Designing a nanobody against a Providencia DUF4180 protein

The target is a DUF4180 domain-containing protein from Providencia: MNYQIVTINESPTLIFQNLPTQINDLLNLVMDASLTEGIKTIALPVDELAPAFFTLSSGYAGELLQKLTNYAIHTLIIGDIEHVKKQSKPFNDFVLEANKGHSINFINML

The starting nanobody, numbered sequentially along its chain, is: QVKLEESGGGLVQAGRSLRLSCAASEHFSNFLAMGWFRQAPGKERESVAVIRFYSDSTSYADSVKGRFTISRDNAKKTLYLQMNSLKPEDTAVYYCAAQSLSNINYESWGQGTQVTVSS

Co-folded model of the target and the binder:
């Protein structure tokens, strides 16, 4: 089982676990689940994302999140966000900019 | 709005056990996660044990693995921390925390309960 359904902020949300590292496998997993359940809000645990996600110059985060947004998926990145932000200034700025919008939000989880 | 009340702290000799309780004012189905945190004098608050309800997964700080166990009683809306083989290093104020599903950026915190472990 790669996901559970939970209502977050009154919105049905697919919370994923055991994420594949390859971007196309992750996209397929998310899109298959979204279609099956009829749910367009997802949550990805930050500690399960591939290391390349946190290196902005790799292009991984940009490609993944742009494609999810193009499919009208609202993406929550959940976990120890303060730790992630401290890893690099560019990633901290990325988190702050994403959280100003409504398509991609980084949310702290206990 | 969520109220959390810790109990069960006290003074105990090293090597002995304590069980902490946290009574919540709401059903656990309203939470994404709950956990126990602690703060020793002069140190920052640290995560001790957390349960995430959507997966029933638990995580523990390395310093307490094998000695502490988080558990719950859904009917009593009570979270527990069983603390075995206590060490002086475990001396701290212990806090219960819960993260709301209906307002994901909101965390409720208890007032804390003191645990003091003497050598």
């Amino acid at each position: 089982m790669n996901y559970q359904i939970v209502t977050i902020n009154e919105s049905p949300t697919l919370i994923f676990q055991n994420l594949p590292t390859q971007i196309n496998d992750l996209l397929n997993l998310v899109m298959d689940a979204s279609l099956t359940e009829g749910i367009k809000t997802i949550a990805l645990p930050v500690d399960e994302l591939a290391p390349a996600f946190f290196t902005l110059s790799s292009g991984y985060a940009g490609e993944l999140l742009q494609k999810l947004t193009n499919y009208a998926i609202h993406t929550l990145i959940i976990g120890d966000i303060e730790h992630v932000k401290k890893q690099s200034k560019p990633f901290n700025d990325f988190v702050l900019e994403a959280n100003k919008g409504h398509s991609i939000n980084f949310i702290n989880m206990l | 709005q969520v109220k959390l009340e810790e109990s069960g702290g006290g003074l105990v000799q090293a090597g002995r056990s304590l069980r902490l309780s946290c009574a919540a004012s709401e059903h656990f189905s309203n939470f994404l996660a709950m956990g126990w945190f602690r703060q020793a004098p002069g140190k920052e608050r640290e995560s001790v044990a957390v349960i995430r309800f959507y997966s029933d997964s638990t995580s523990y700080a390395d310093s307490v693995k094998g000695r502490f166990t988080i558990s719950r009683d859904n009917a009593k809306k009570t979270l527990y921390l069983q603390m075995n083989s206590l060490k002086p290093e475990d001396t701290a104020v212990y806090y219960c925390a819960a993260q709301s599903l209906s307002n994901i950026n909101y965390e409720s915190w208890g007032q804390g309960t003191q645990v003091t472990v003497s050598s």

All structures and outcomes here are computed, and none has been checked by experiment.

We begin with R52I and F53G together in the binder's CDR2, and the predicted call is stronger binding. R52 lies against target M109 and hydrogen-bonds to the backbone of target L110; isoleucine keeps only the M109 contact. Position 53 has no stable partner before or after. Elsewhere, binder A33 and A97 meet L110 as V50 leaves it, and Y54 reaches target V6. A compact hydrophobic residue may suit M109 better, or glycine may let the loop settle, but we cannot separate the two. Both enter the baseline, the best design so far.

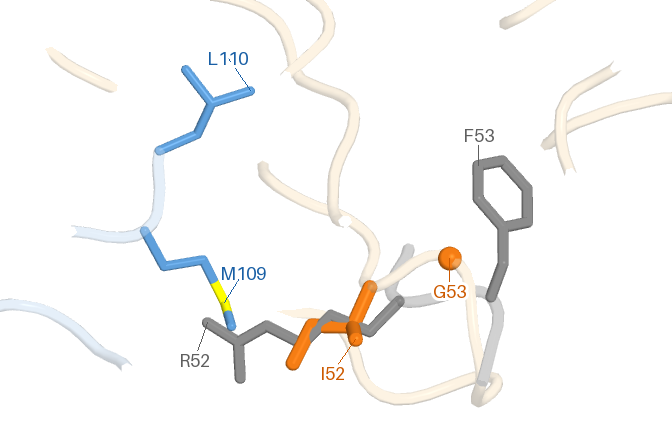
R52I and F53G near target M109 and L110, with old side chains in gray, new ones in orange and target residues in blue. The close-ups each come from a single predicted structure, whose polar contacts are dashed; the description keeps to bonds found in a majority of the models.

With A33V in CDR1, the complex is predicted to form far less readily. The alanine sits against target L110, whereas the valine variant has no reliable placement on the target. There is probably little room for anything beyond a methyl group, so A33 stays.

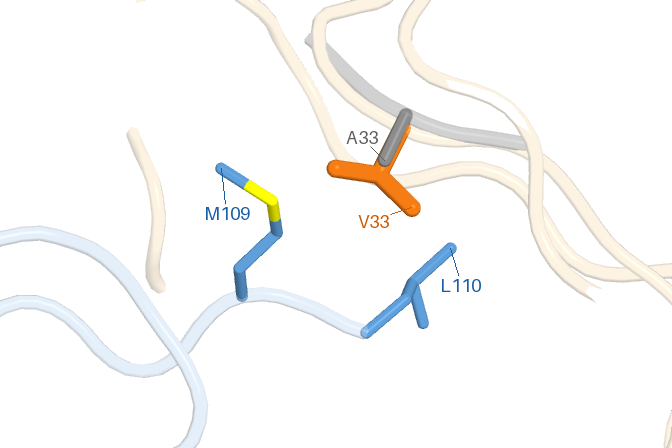
A33V laid onto the earlier design's pose, with target M109 and L110.

Set against the baseline, Y54F in CDR2 is inferior in modelled binding. Phenylalanine still touches target V6 and I15, but the hydrogen bond from the binder's backbone to target Q4 disappears. Since that bond uses the main chain, any effect of the missing hydroxyl is presumably indirect, perhaps through how the ring sits. We keep tyrosine.

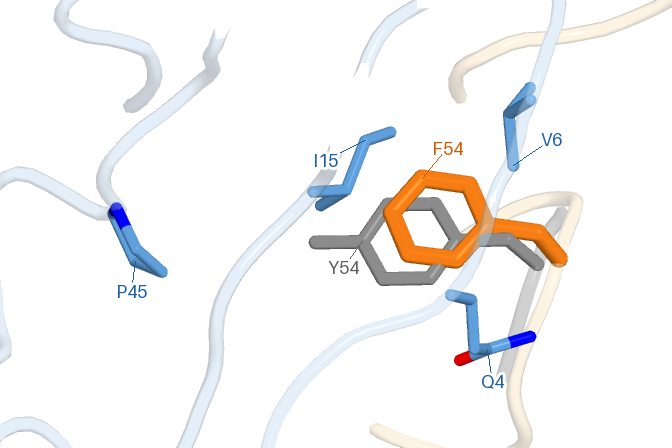
Y54F with target Q4, V6, I15 and P45.

A98D, in CDR3, is expected to impair binding severely. A98 only grazes target L110, yet with aspartate no convincing complex emerges. A charge may be hard to accommodate beside that leucine, or it may disturb the base of the loop. The alanine remains.

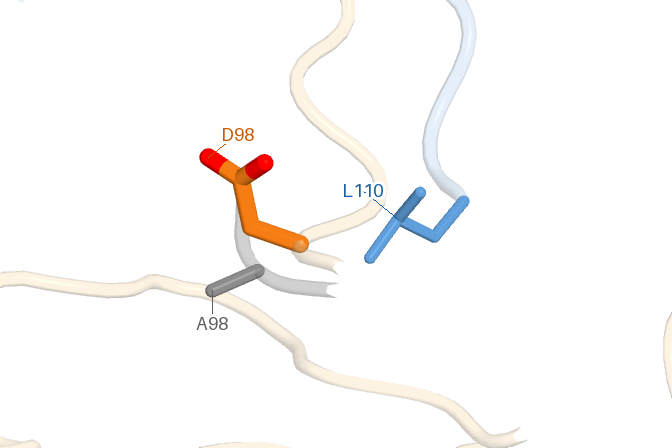
A98D laid onto the earlier design's pose, with target L110.

Next door, Q99T draws a prediction of much weaker binding and is dropped. The glutamine side chain hydrogen-bonds to the backbone of target N108 and L110 and rests against M109 and L110. With threonine, the binder's position becomes uncertain. Threonine is polar too, but likely too short to reach those backbone groups.

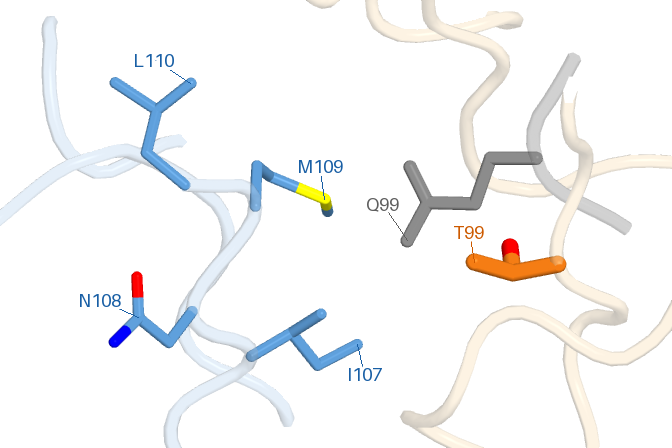
Q99T with target I107, N108, M109 and L110.

After E107Q, further along CDR3, the modelled complex forms more readily. Both side chains lie against target L110, so the contacts do not explain the gain. L110 ends the target chain as shown, and a neutral amide may be more comfortable than an acid near its terminal carboxylate and nonpolar side chain. Q107 joins the baseline.

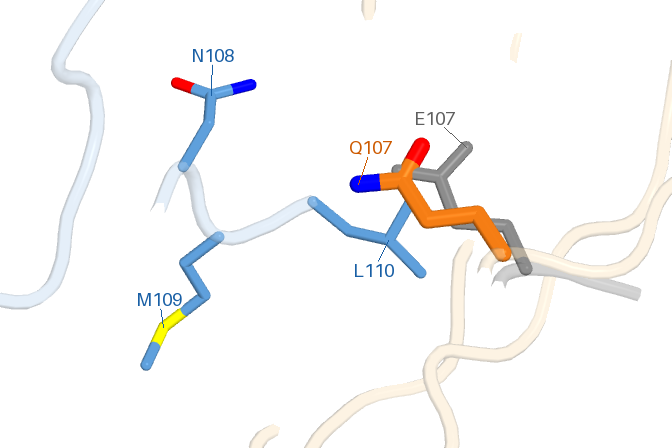
E107Q with target N108, M109 and L110.

Y54F returns on this updated baseline, and its predicted binding is again inferior. The phenyl ring touches target Q4 as well as V6 and I15, but the backbone hydrogen bond to Q4 is lost once more. Simple contact with Q4 apparently does not replace what tyrosine provides, and Y54 stays.

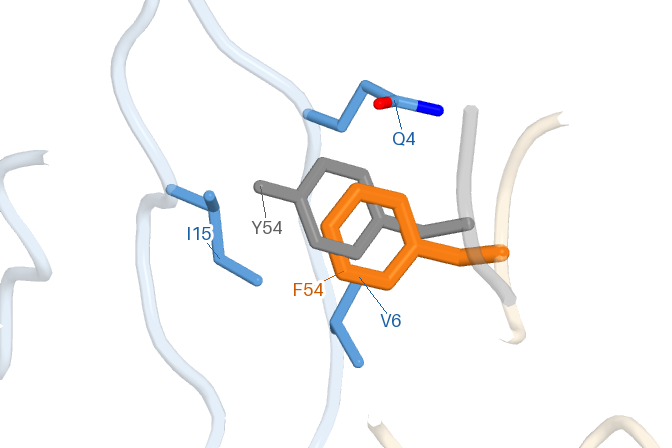
Y54F with target Q4, V6 and I15.

The CDR3 pair L101H and I104T is computed to damage binding badly. In the baseline, L101 touches target V6 and makes a main-chain hydrogen bond with the backbone of target N9. I104 covers target I8, N9 and I107, and its backbone also bonds to N9. The variant cannot be placed with confidence. Making both residues more polar probably ill suits this hydrophobic surface, though we cannot say which matters more. Neither is kept.

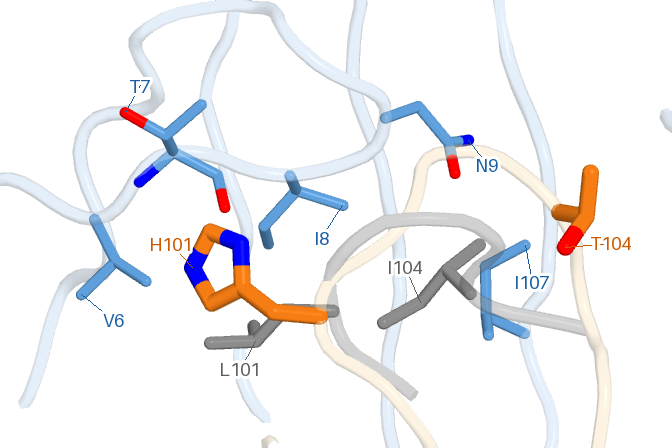
L101H and I104T laid onto the earlier design's pose, with target V6, T7, I8, N9 and I107.

For S102G with N103D, in the same loop, the prediction is a large loss of binding. Both positions just brush target N9, before and after. The changes show up elsewhere: binder I52 leaves target M109, and Q99 loses its bond to the backbone of target N108. Added flexibility or charge may shift the loop and the binder with it. We discard the pair.

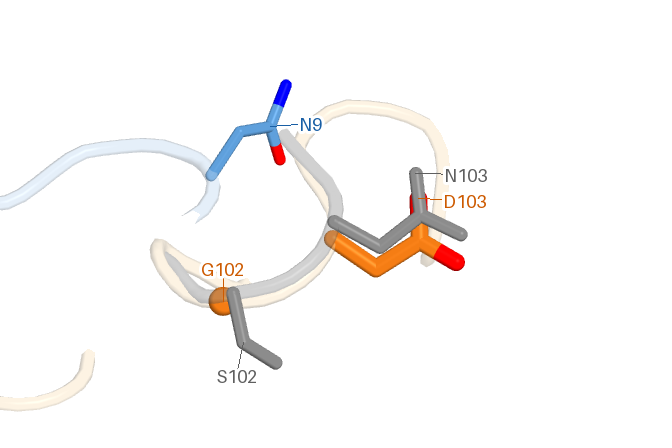
S102G and N103D with target N9.

With Y54A, the complex is expected to form much less readily. Alanine has no lasting contact with the target, giving up V6, I15 and the backbone bond to Q4. Binder Q107 gains a hydrogen bond to the backbone of target N108, and binder W109 meets target L110, but these do not compensate. The position seems to need a substantial hydrophobic surface, and the baseline stands.

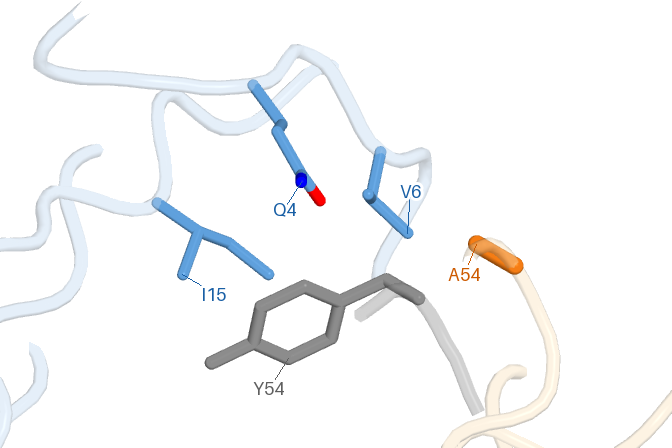
Y54A with target Q4, V6 and I15.

Compared with the baseline, Q99F is far inferior in predicted binding and yields no trustworthy arrangement of the complex. A phenyl ring could in principle cover target L110, but it cannot make glutamine's hydrogen bonds to the backbone of N108 and L110. Taken with threonine, this suggests the site needs both reach and a polar tip. Q99 is retained.

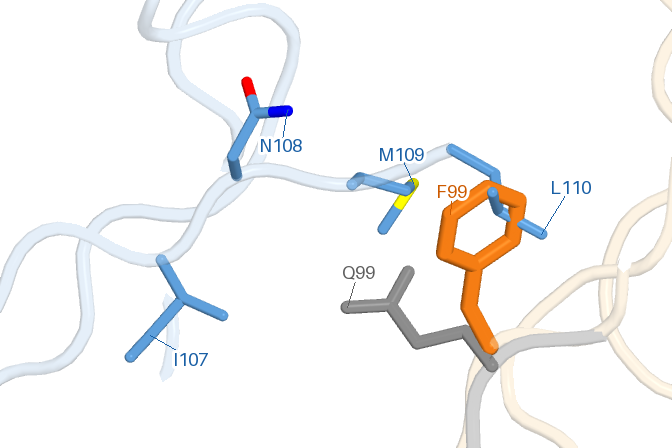
Q99F laid onto the earlier design's pose, with target I107, N108, M109 and L110.

I52W in CDR2, combined with S102L in CDR3, sharply impairs modelled binding. I52 rests on target M109, while S102 only skims target N9; with both enlarged, the binder finds no well-defined position. Tryptophan may crowd M109, or leucine may upset CDR3, and this round cannot distinguish them. Both are set aside.

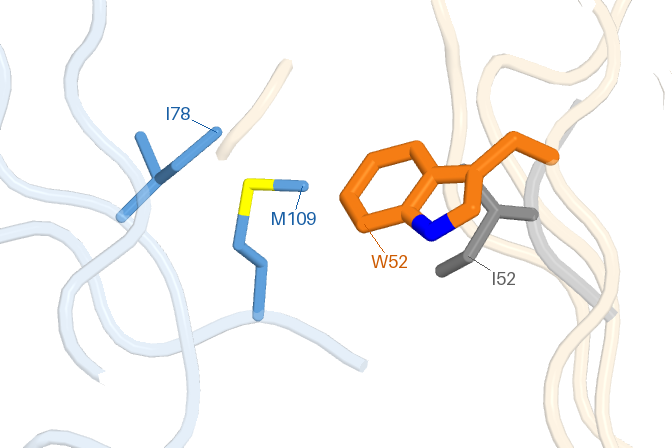
I52W with target I78 and M109.

Next comes L101Y in CDR3, and the predicted call is enhanced binding. Leucine touches target V6, whereas tyrosine extends across V6, I8 and I15 and preserves the main-chain bond with N9. The broad ring seems well matched to these hydrophobic strand residues. Its neighbours adjust too: binder Y54 leaves V6 and gains target Q17 and I78, A33 adds target M109, and I104 no longer rests against N9 but still hydrogen-bonds to it. Y101 goes into the baseline.

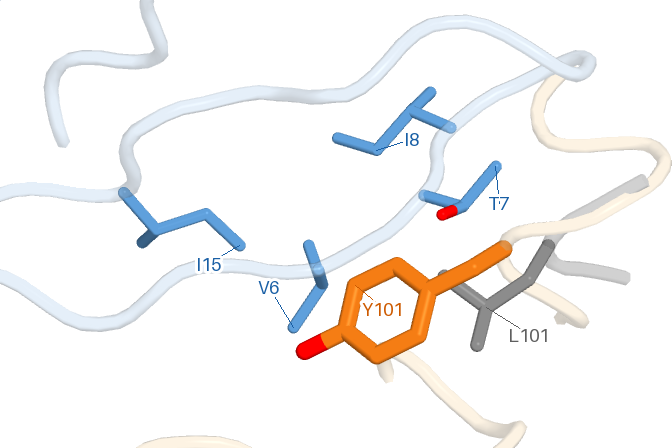
L101Y with target V6, T7, I8 and I15.

Following Y54I, the computed complex forms less readily. Isoleucine touches target Q4 and I15 but loses Q17, I78 and the backbone bond to Q4, and binder A33 slips off target M109. Like phenylalanine, it fares less badly than alanine, so hydrophobic bulk probably supplies part of what tyrosine offers. We stay with Y54.

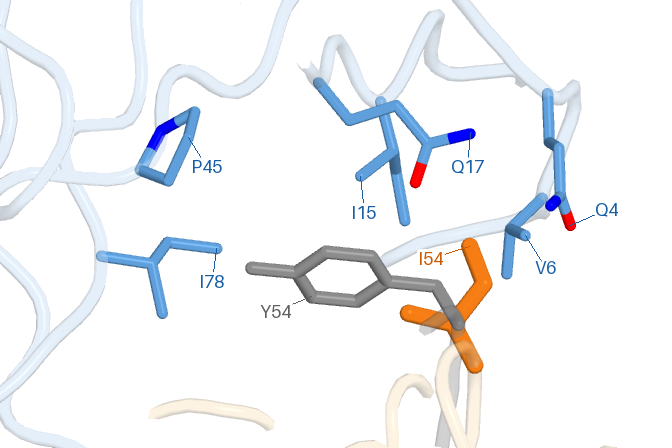
Y54I with target Q4, V6, I15, Q17, P45 and I78.

The variant carrying A97I and I104V, both in CDR3, is predicted to bind less well than the baseline. Position 97 still meets target L110, and position 104 still covers target I8 and I107 with its backbone bonded to N9. The contacts therefore offer no explanation. Isoleucine could be too large at one site or valine too small at the other, and neither is carried forward.

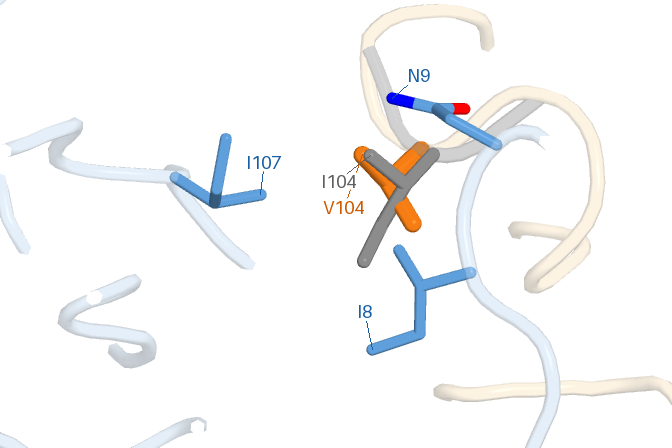
I104V with target I8, N9 and I107.

Back in CDR1, A33W is expected to weaken binding greatly. Tryptophan touches target M109 and L110 just as alanine does, but binder A97 and Q99 stop nestling against L110, while I104 regains contact with target N9. The indole appears to push L110 away from its other partners. As with valine, extra bulk seems unwelcome, and A33 remains.

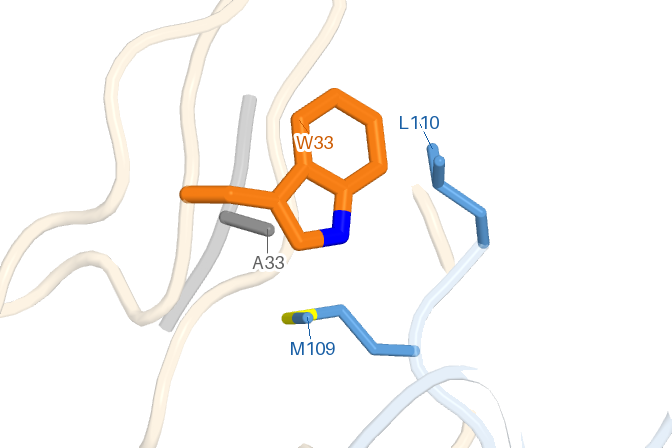
A33W with target M109 and L110.

For A98E in CDR3, the prediction is reduced binding, so we keep alanine. Either residue makes only glancing contact with target L110, which tells us little. Both acids tried here lose ground, consistent with a negative charge being unfavourable. Glutamate's milder penalty may reflect a longer chain that can move the charge aside, although the baselines differ.

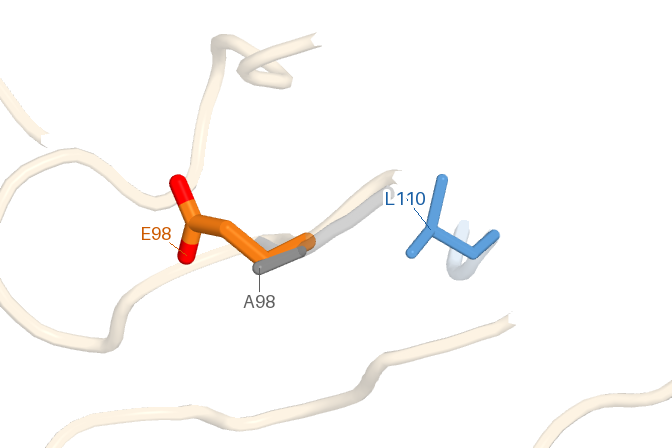
A98E with target L110.

With I104D in CDR3, the complex is predicted to form far less readily. Isoleucine lies against target I8 and I107 while its backbone bonds to N9, and the aspartate variant has no dependable binding mode. Placing a carboxylate against two isoleucines is likely costly, in keeping with the earlier pair that included I104T. I104 stays.

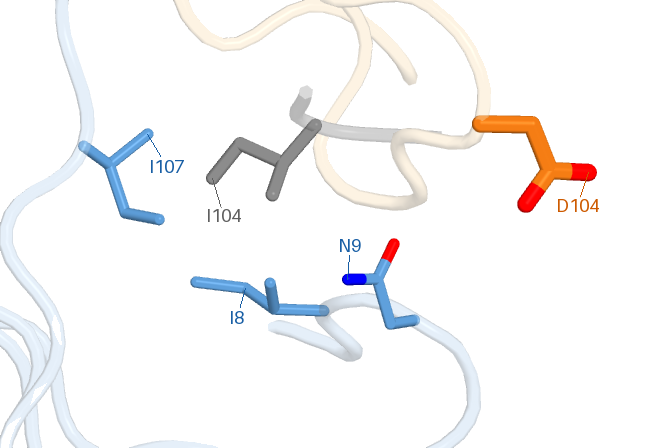
I104D laid onto the earlier design's pose, with target I8, N9 and I107.

Set beside the baseline, Y54K in CDR2 is much inferior in modelled binding, and where it sits on the target is unresolved. Tyrosine spans target I15, Q17 and I78, with the backbone bond to Q4. Lysine has length, but its flexible, charged chain is probably a poor substitute for a flat ring on this partly hydrophobic surface. It is not kept.

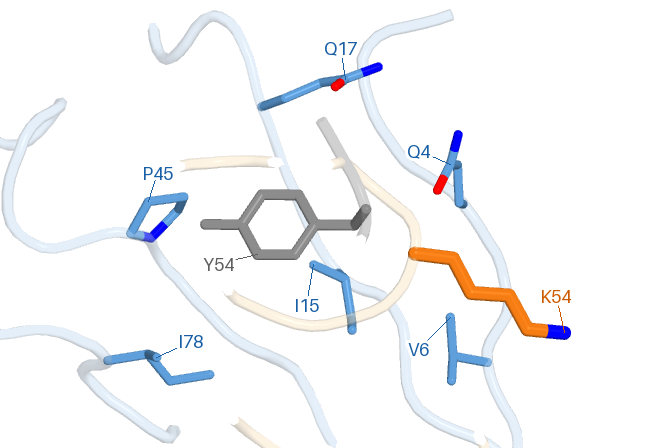
Y54K with target Q4, V6, I15, Q17, P45 and I78.

The best design overall comes from the L101Y round and carries R52I, F53G, L101Y and E107Q. It is predicted to bind far better than the starting nanobody, with a confidently modelled interface.

Its sequence is: QVKLEESGGGLVQAGRSLRLSCAASEHFSNFLAMGWFRQAPGKERESVAVIIGYSDSTSYADSVKGRFTISRDNAKKTLYLQMNSLKPEDTAVYYCAAQSYSNINYQSWGQGTQVTVSS

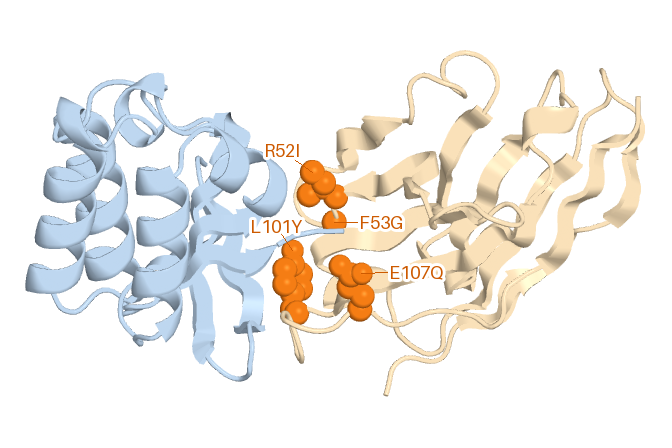
The whole final complex, with the target in pale blue, the binder in pale orange and side chains that differ from the start as orange spheres.

The predictions favor a binder that closely surrounds the end of the target chain. Binder L32, A33 and I52 meet target M109, while A33, framework F37, A97, Q99 and Q107 gather around target L110. Position 33 should stay small, and position 99 calls for glutamine, whose amide reaches the target backbone at N108 and L110. Neutral glutamine is preferred to glutamate at binder 107. I52 with G53, and keeping A97 with I104, are each supported only as a pair.

On the neighbouring strands, the predictions favor broad rings and hydrophobic cover. Binder Y101 spans target V6, I8 and I15, and binder I104 covers target I8 and I107, with both backbones bonded to target N9. Y54 lies over target I15, Q17 and I78, bonds to Q4 through its backbone, and outperforms every replacement tried. The changes to avoid are added bulk at binder 33, loss of the amide at 99, acids at 98 or 104, and a small or positively charged residue at 54. Even positions that hardly meet the target, such as 98 and the 102–103 pair, deserve care, since changing them can weaken predicted binding considerably.